# Fitting a minibinder to an ORF6N domain-containing protein

Let's begin with the surface our binder covers: a patch of helices and adjoining loops on a bacterial ORF6N domain-containing protein. The binder is a helical miniprotein of 77 residues.

Here is the target: MENIQELIIELRGQKAILDSDVAKLYGVETKRINEAVKNNPDKFSKGYIFDLEKDEWDALKSKFSTSIKGGKVKLPTAFTEKGLYMLATILKSSLATQTTIAIIETFL

And here is the starting design: NEEEEREERRVLREMLLRFLRKVAPRVEALGNPEVRRKLETLRRAAEDEGTSVDELTDLFVEWYMAFRDAREEAARQ

Each trial makes one or two replacements in the best design so far, which we call the parent. Every structure and every shift in binding is computed, and none has been checked by experiment.

## Leucine 16 to lysine, phenylalanine 19 to tyrosine

Here's the takeaway for leucine 16 to lysine with phenylalanine 19 to tyrosine: predicted binding deteriorates. Both replacements make the binder's first helix more polar. Neither parent nor variant can be placed reliably on the target, so contacts offer no explanation. We keep the starting design.

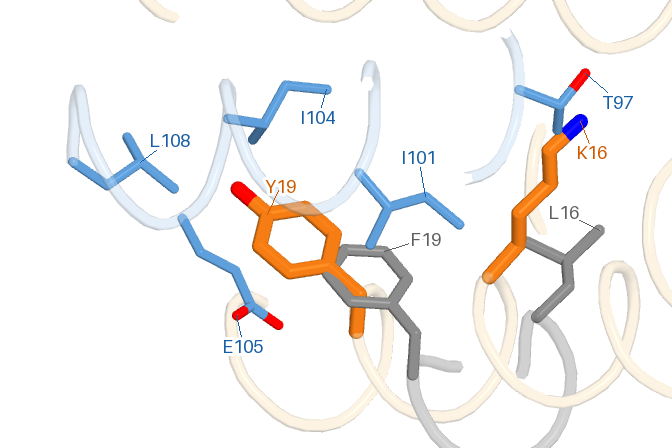
Leucine 16 to lysine and phenylalanine 19 to tyrosine, with old side chains gray, new ones orange, and target residues including Ile101, Ile104 and Glu105 blue. Throughout, dashed lines are the polar contacts of just the one model drawn; the text follows the consensus of the predictions, so the two can differ.

## Leucine 12 to serine

Under leucine 12 to serine, predicted binding is worse. A greasy side chain on the first helix becomes small and polar. Perhaps useful hydrophobic surface is lost, but we still have no trustworthy contacts to read. The parent stays.

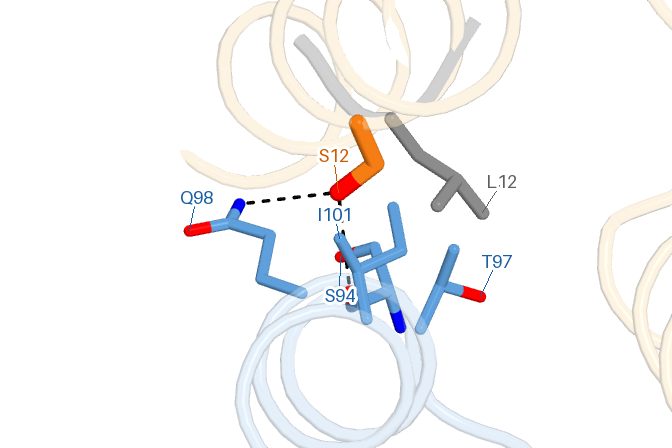
Leucine 12 to serine, with target Ser94, Thr97, Gln98 and Ile101.

## Leucine 12 to isoleucine

For leucine 12 to isoleucine, the predicted effect on binding is favorable. The binder now takes up a definite position, with its Ile12 against target Ser94, Thr97 and Gln98. Isoleucine stays hydrophobic but branches nearer the backbone than leucine, so shape probably matters here along with greasiness. This becomes the parent.

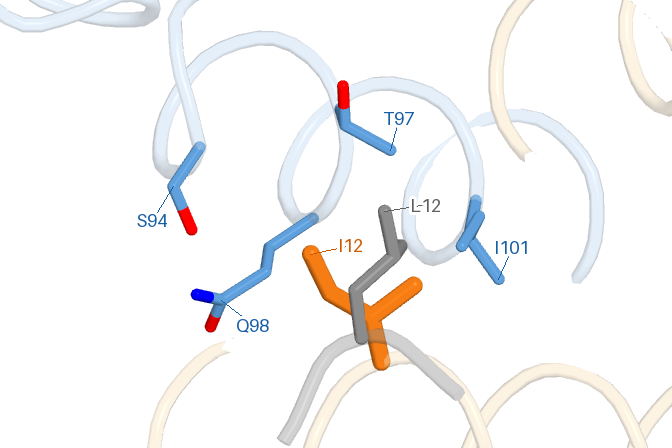
Leucine 12 to isoleucine, with target Ser94, Thr97, Gln98 and Ile101.

## Threonine 57 to isoleucine

With threonine 57 to isoleucine, the binder is predicted to grip the target far worse. On the parent's third helix, Thr57 rests against target Thr89 and Thr97 and hydrogen-bonds to the latter. Isoleucine has no hydroxyl for that bond, which may be why this variant finds no dependable placement. We set it aside.

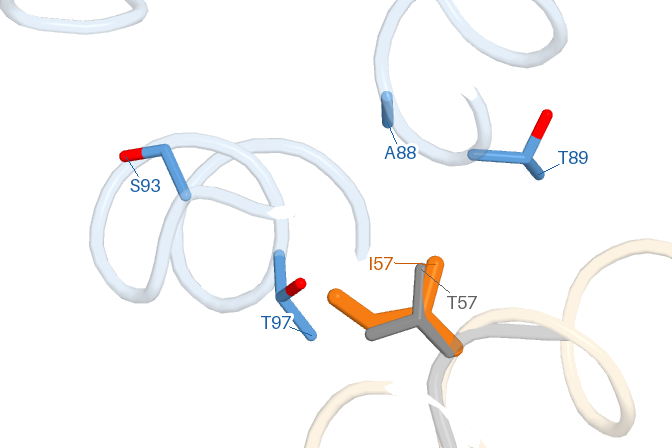
Threonine 57 to isoleucine, laid onto the parent's pose, with target Ala88, Thr89, Ser93 and Thr97.

## Aspartate 54 to alanine

The computed outcome of aspartate 54 to alanine is a more stable complex. Both side chains lie against target Lys92, and binder Thr57 gains contact with target Ala88. Losing an acid beside a lysine sounds costly, but the aspartate makes no salt bridge there, and alanine may steady the third helix or let it settle closer. We carry Ala54 forward.

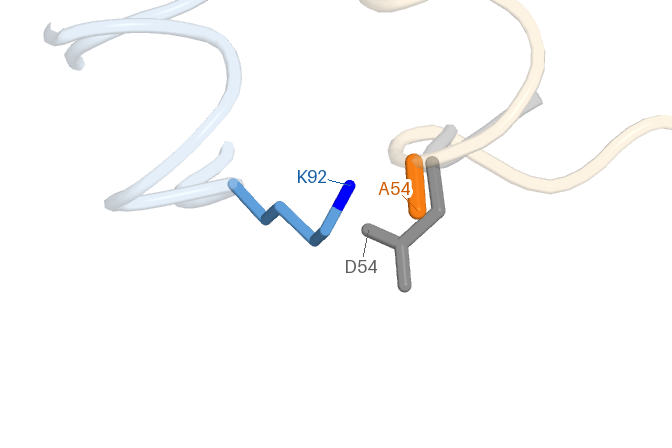
Aspartate 54 to alanine, with target Lys92.

## Glutamate 8 to tyrosine, valine 61 to glutamine

The binder bearing glutamate 8 to tyrosine and valine 61 to glutamine is expected to engage the target far less tightly than the parent does. The parent's Glu8 meets target Ser94, and its Val61, on the third helix, sits against target Tyr85 and Thr89. The variant's position is uncertain. Burying a polar amide in valine's place is a plausible cause, though we can't separate the replacements. Neither is kept.

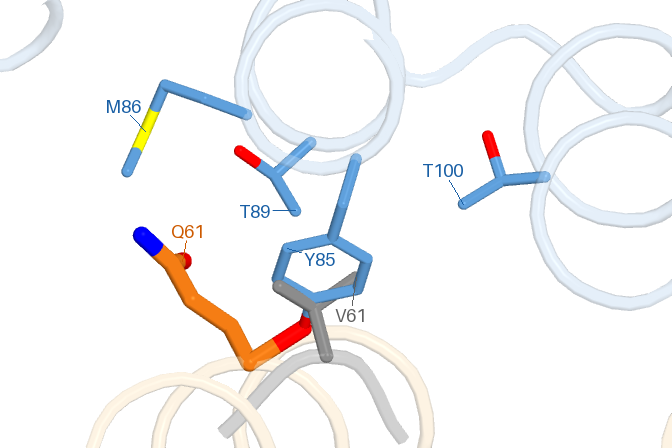
Valine 61 to glutamine, with target Tyr85, Met86, Thr89 and Thr100.

## Leucine 16 to arginine, valine 61 to tyrosine

The takeaway for leucine 16 to arginine with valine 61 to tyrosine is that predicted binding deteriorates sharply. In the parent, Leu16 touches target Ile101 and Val61 touches target Tyr85 and Thr89; the variant no longer docks convincingly. A charge against isoleucine could be the trouble, as could a large ring in valine's space. The parent stands.

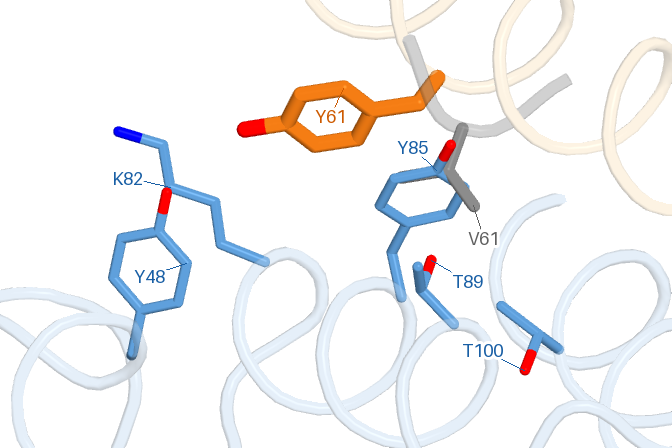
Valine 61 to tyrosine, with target residues including Tyr85, Thr89 and Thr100.

## Phenylalanine 19 to tyrosine

Under phenylalanine 19 to tyrosine alone, modelled binding is far worse. The parent's Phe19 lies across target Ile104, Glu105 and Leu108, and adding just a hydroxyl leaves the binder without a clear placement. This largely greasy spot may lack the room, or a hydrogen-bond partner, for that group. We discard the variant.

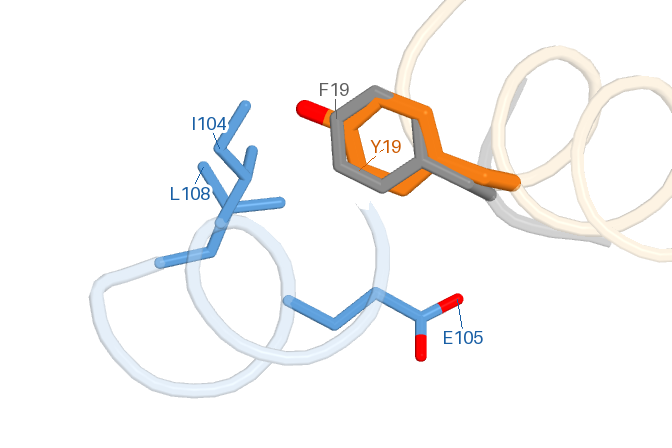
Phenylalanine 19 to tyrosine, with target Ile104, Glu105 and Leu108.

## Phenylalanine 19 to leucine, arginine 68 to methionine

For phenylalanine 19 to leucine with arginine 68 to methionine, the computed effect on binding is favorable. Binder Leu19 keeps the ring's partners. On the third helix, Met68 gives up arginine's salt bridge to target Glu81 but still touches that residue and adds target Lys82 and Tyr85. Binder Met65 also gains target Tyr48 and Met86. Broader packing may outweigh the lost bridge, but the credit belongs to the pair, and both go forward.

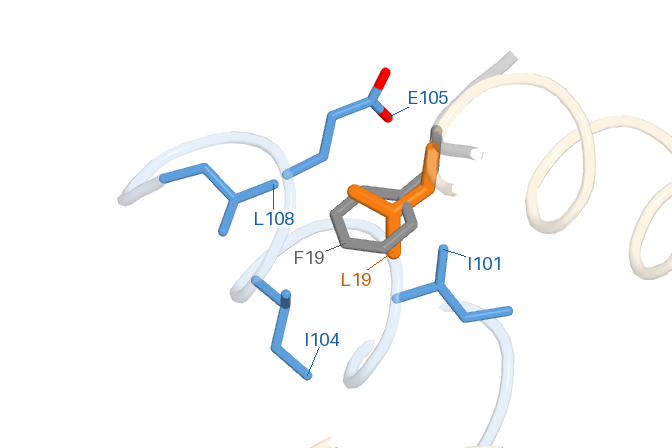
Phenylalanine 19 to leucine, with target Ile101, Ile104, Glu105 and Leu108.

## Glutamate 8 to glycine

With glutamate 8 to glycine, the binder's predicted grip is about the same. Its Glu8, on the first helix, leans on target Ser94, whereas glycine only grazes target Ser94 and Gln98. That side chain apparently contributes little. The parent is unchanged.

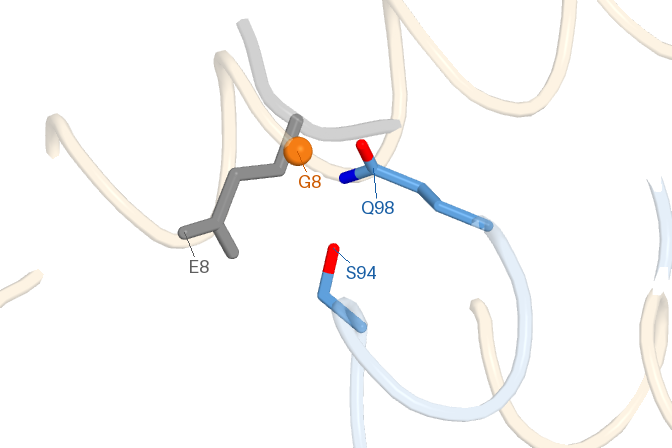
Glutamate 8 to glycine, with target Ser94 and Gln98.

## Alanine 54 to leucine, aspartate 58 to glutamate

The modelled outcome of alanine 54 to leucine with aspartate 58 to glutamate is a much less stable complex. In this parent Ala54 only brushes target Lys92, and leucine makes fuller contact. Either acid at binder position 58 scarcely reaches target Thr89. These contacts don't explain the loss, and we keep neither replacement.

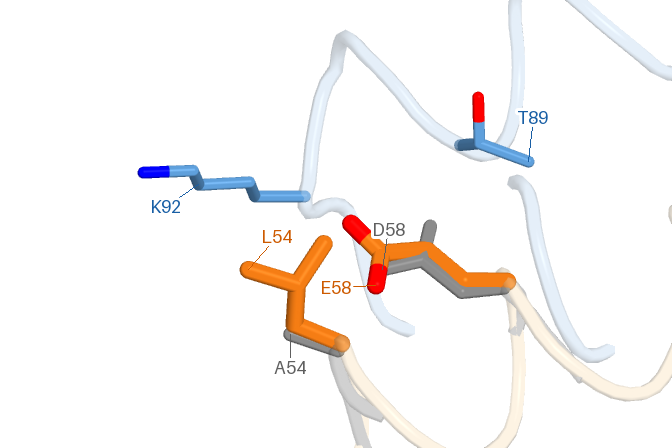
Alanine 54 to leucine and aspartate 58 to glutamate, with target Thr89 and Lys92.

## Glutamate 8 to glutamine

The binder bearing glutamate 8 to glutamine is predicted to engage the target about as tightly as the parent does. The amide rests on target Ser94 as the acid does, suggesting that charge matters little here. We stay with Glu8.

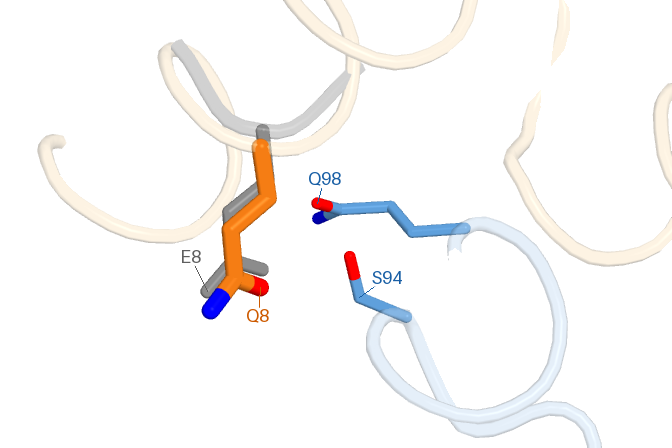
Glutamate 8 to glutamine, with target Ser94 and Gln98.

## Methionine 65 to proline

Here's the takeaway for methionine 65 to proline: predicted binding deteriorates badly. Binder Met65 reaches target Tyr48, Lys82 and Met86, while proline meets target Tyr85 instead. New contacts appear elsewhere, including a hydrogen bond from the backbone of binder Val61 to target Tyr85, but binder Thr57 loses target Thr89 and Thr97, hydrogen bond and all. Proline lacks the backbone hydrogen a helix relies on, so it probably distorts the third helix. The parent stays.

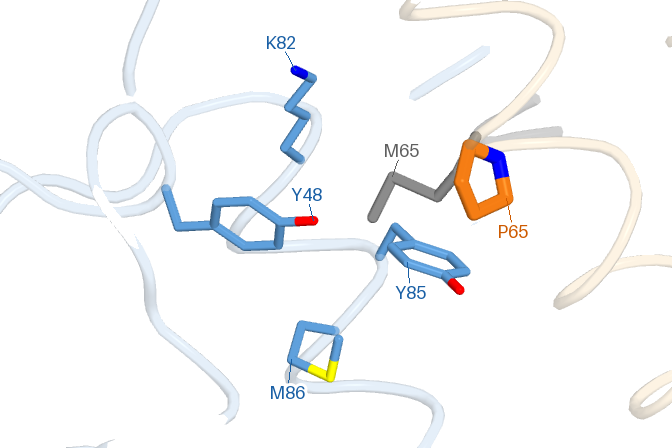
Methionine 65 to proline, with target Tyr48, Lys82, Tyr85 and Met86.

## Threonine 57 to isoleucine, in the current parent

With threonine 57 to isoleucine, this binder is predicted to grip the target better. Its Ile57 gives up the hydrogen bond to target Thr97, keeps packing against target Ala88, Thr89 and Thr97, and adds target Lys92 and Thr100. Binder Val53 also gains target Thr97.

Notice that the same replacement fares far worse in the earlier parent, which lacks Ala54, Leu19 and Met68. Perhaps the binder is now anchored well enough to trade a hydrogen bond for packing. We carry Ile57 forward.

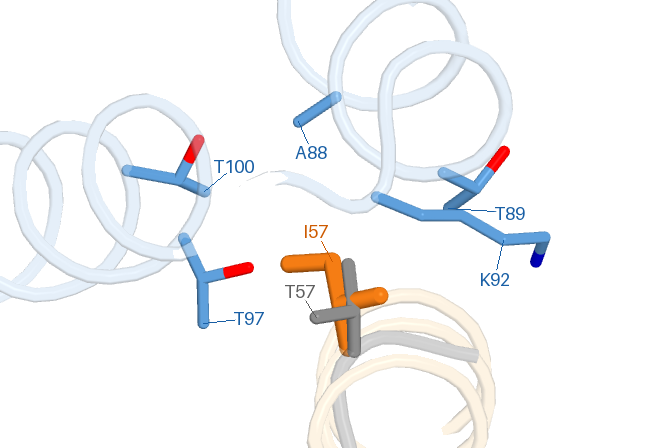
Threonine 57 to isoleucine, with target Ala88, Thr89, Lys92, Thr97 and Thr100.

## Methionine 15 to tyrosine, aspartate 58 to glutamate

For methionine 15 to tyrosine with aspartate 58 to glutamate, the predicted effect on binding is strongly unfavorable. On the first helix, Met15 lies against target Gln98 and Ile101. Tyrosine meets target Ile101, Ala102 and Glu105, hydrogen-bonding to the last. Either acid at binder position 58 now forms a salt bridge with target Lys92, so the contacts give no clear cause. Glu58 appears in both this setback and an earlier one, but never alone. We keep the parent.

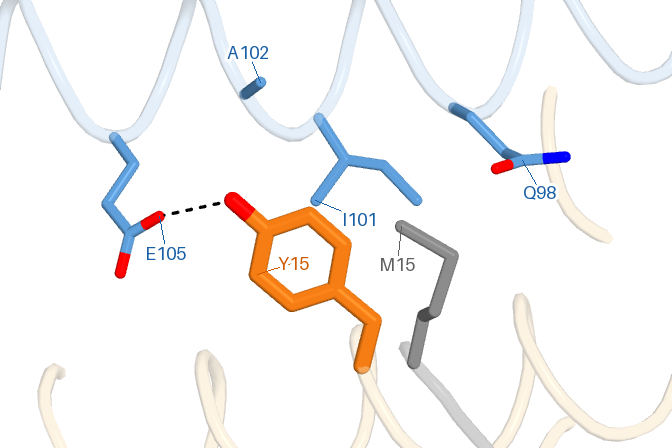
Methionine 15 to tyrosine, with target Gln98, Ile101, Ala102 and Glu105.

## Methionine 65 to leucine

Under methionine 65 to leucine, computed binding is better. Both side chains sit against target Tyr48 and Lys82, so the contacts don't tell us why. Leucine suits a helix and is less flexible than methionine, so it may lose less freedom on binding. Leu65 joins the parent.

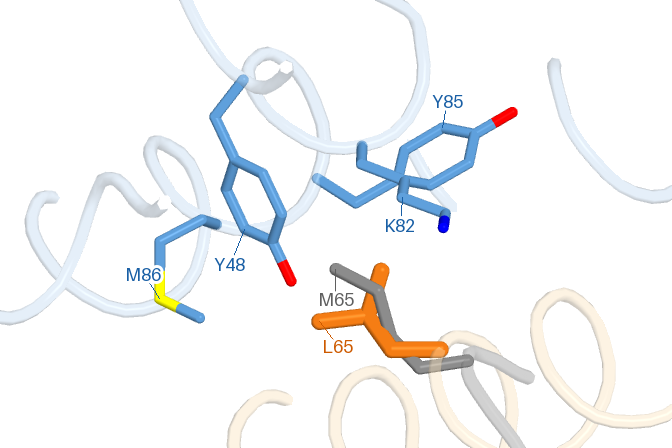
Methionine 65 to leucine, with target Tyr48, Lys82, Tyr85 and Met86.

## Phenylalanine 60 to leucine, tryptophan 63 to phenylalanine

The predicted outcome of phenylalanine 60 to leucine with tryptophan 63 to phenylalanine is a more stable complex. On the third helix, Phe60 touches target Thr100, Ile101 and Ile104, while Leu60 retains only Ile104. Neither ring at binder position 63 contacts the target consistently. Binder Leu19 gains target Ile101 and loses Leu108, and binder Glu8 leaves target Ser94. Smaller side chains may let the helices settle differently, though we can't credit either replacement alone. We keep both.

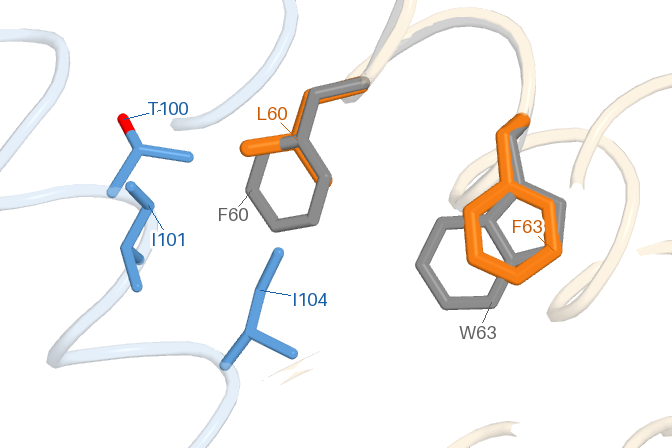
Phenylalanine 60 to leucine and tryptophan 63 to phenylalanine, with target Thr100, Ile101 and Ile104.

## The replacements together

That brings us to the best design, which carries Ile12, Leu19, Ala54, Ile57, Leu60, Phe63, Leu65 and Met68. It is predicted to bind far better than the starting design, and its interface is modelled with confidence.

Here is its sequence: NEEEEREERRVIREMLLRLLRKVAPRVEALGNPEVRRKLETLRRAAEDEGTSVAELIDLLVEFYLAFMDAREEAARQ

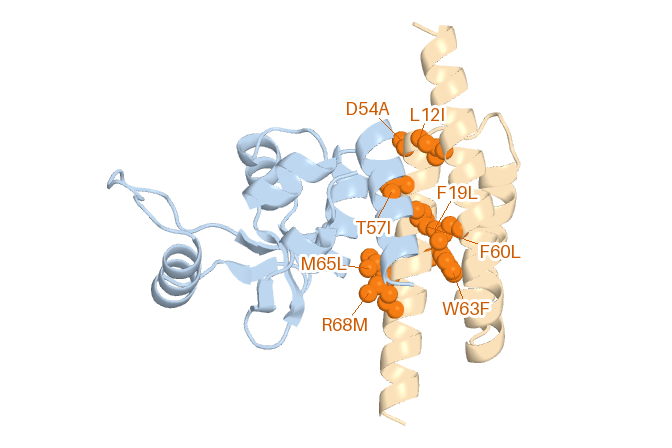
The whole final complex, with the target pale blue, the binder pale orange, and side chains that differ from the start as orange spheres.

So what does this target want? The predictions favor a largely aliphatic face built from the binder's first and third helices. On the first, that means isoleucine at 12 against target Ser94, Thr97 and Gln98, then binder Met15, Leu16 and Leu19 around target Ile101. On the third, it means a small alanine at 54 beside target Lys92, and isoleucine at 57 between target Thr89 and Thr97, though that isoleucine helps only in the later parent. Binder Leu60, Val61, Leu65 and Met68 extend this medium-sized, nonpolar surface over target Ile104, Tyr85, Lys82 and Tyr48.

The model also places binder Tyr64 against target Tyr85, Ile104 and Leu108. Salt bridges join binder Arg18 and Lys22 to target Glu105, binder Asp58 to target Lys92, and binder Asp69 and Glu72 to target Lys82, although no trial isolates their worth. Binder position 8 seems tolerant.

In the binder, the predictions argue against serine at 12, tyrosine at 19 and proline at 65. More tentatively, since these come only in pairs, they disfavor a positive charge at 16, glutamine or tyrosine at 61, tyrosine at 15, leucine at 54 and glutamate at 58.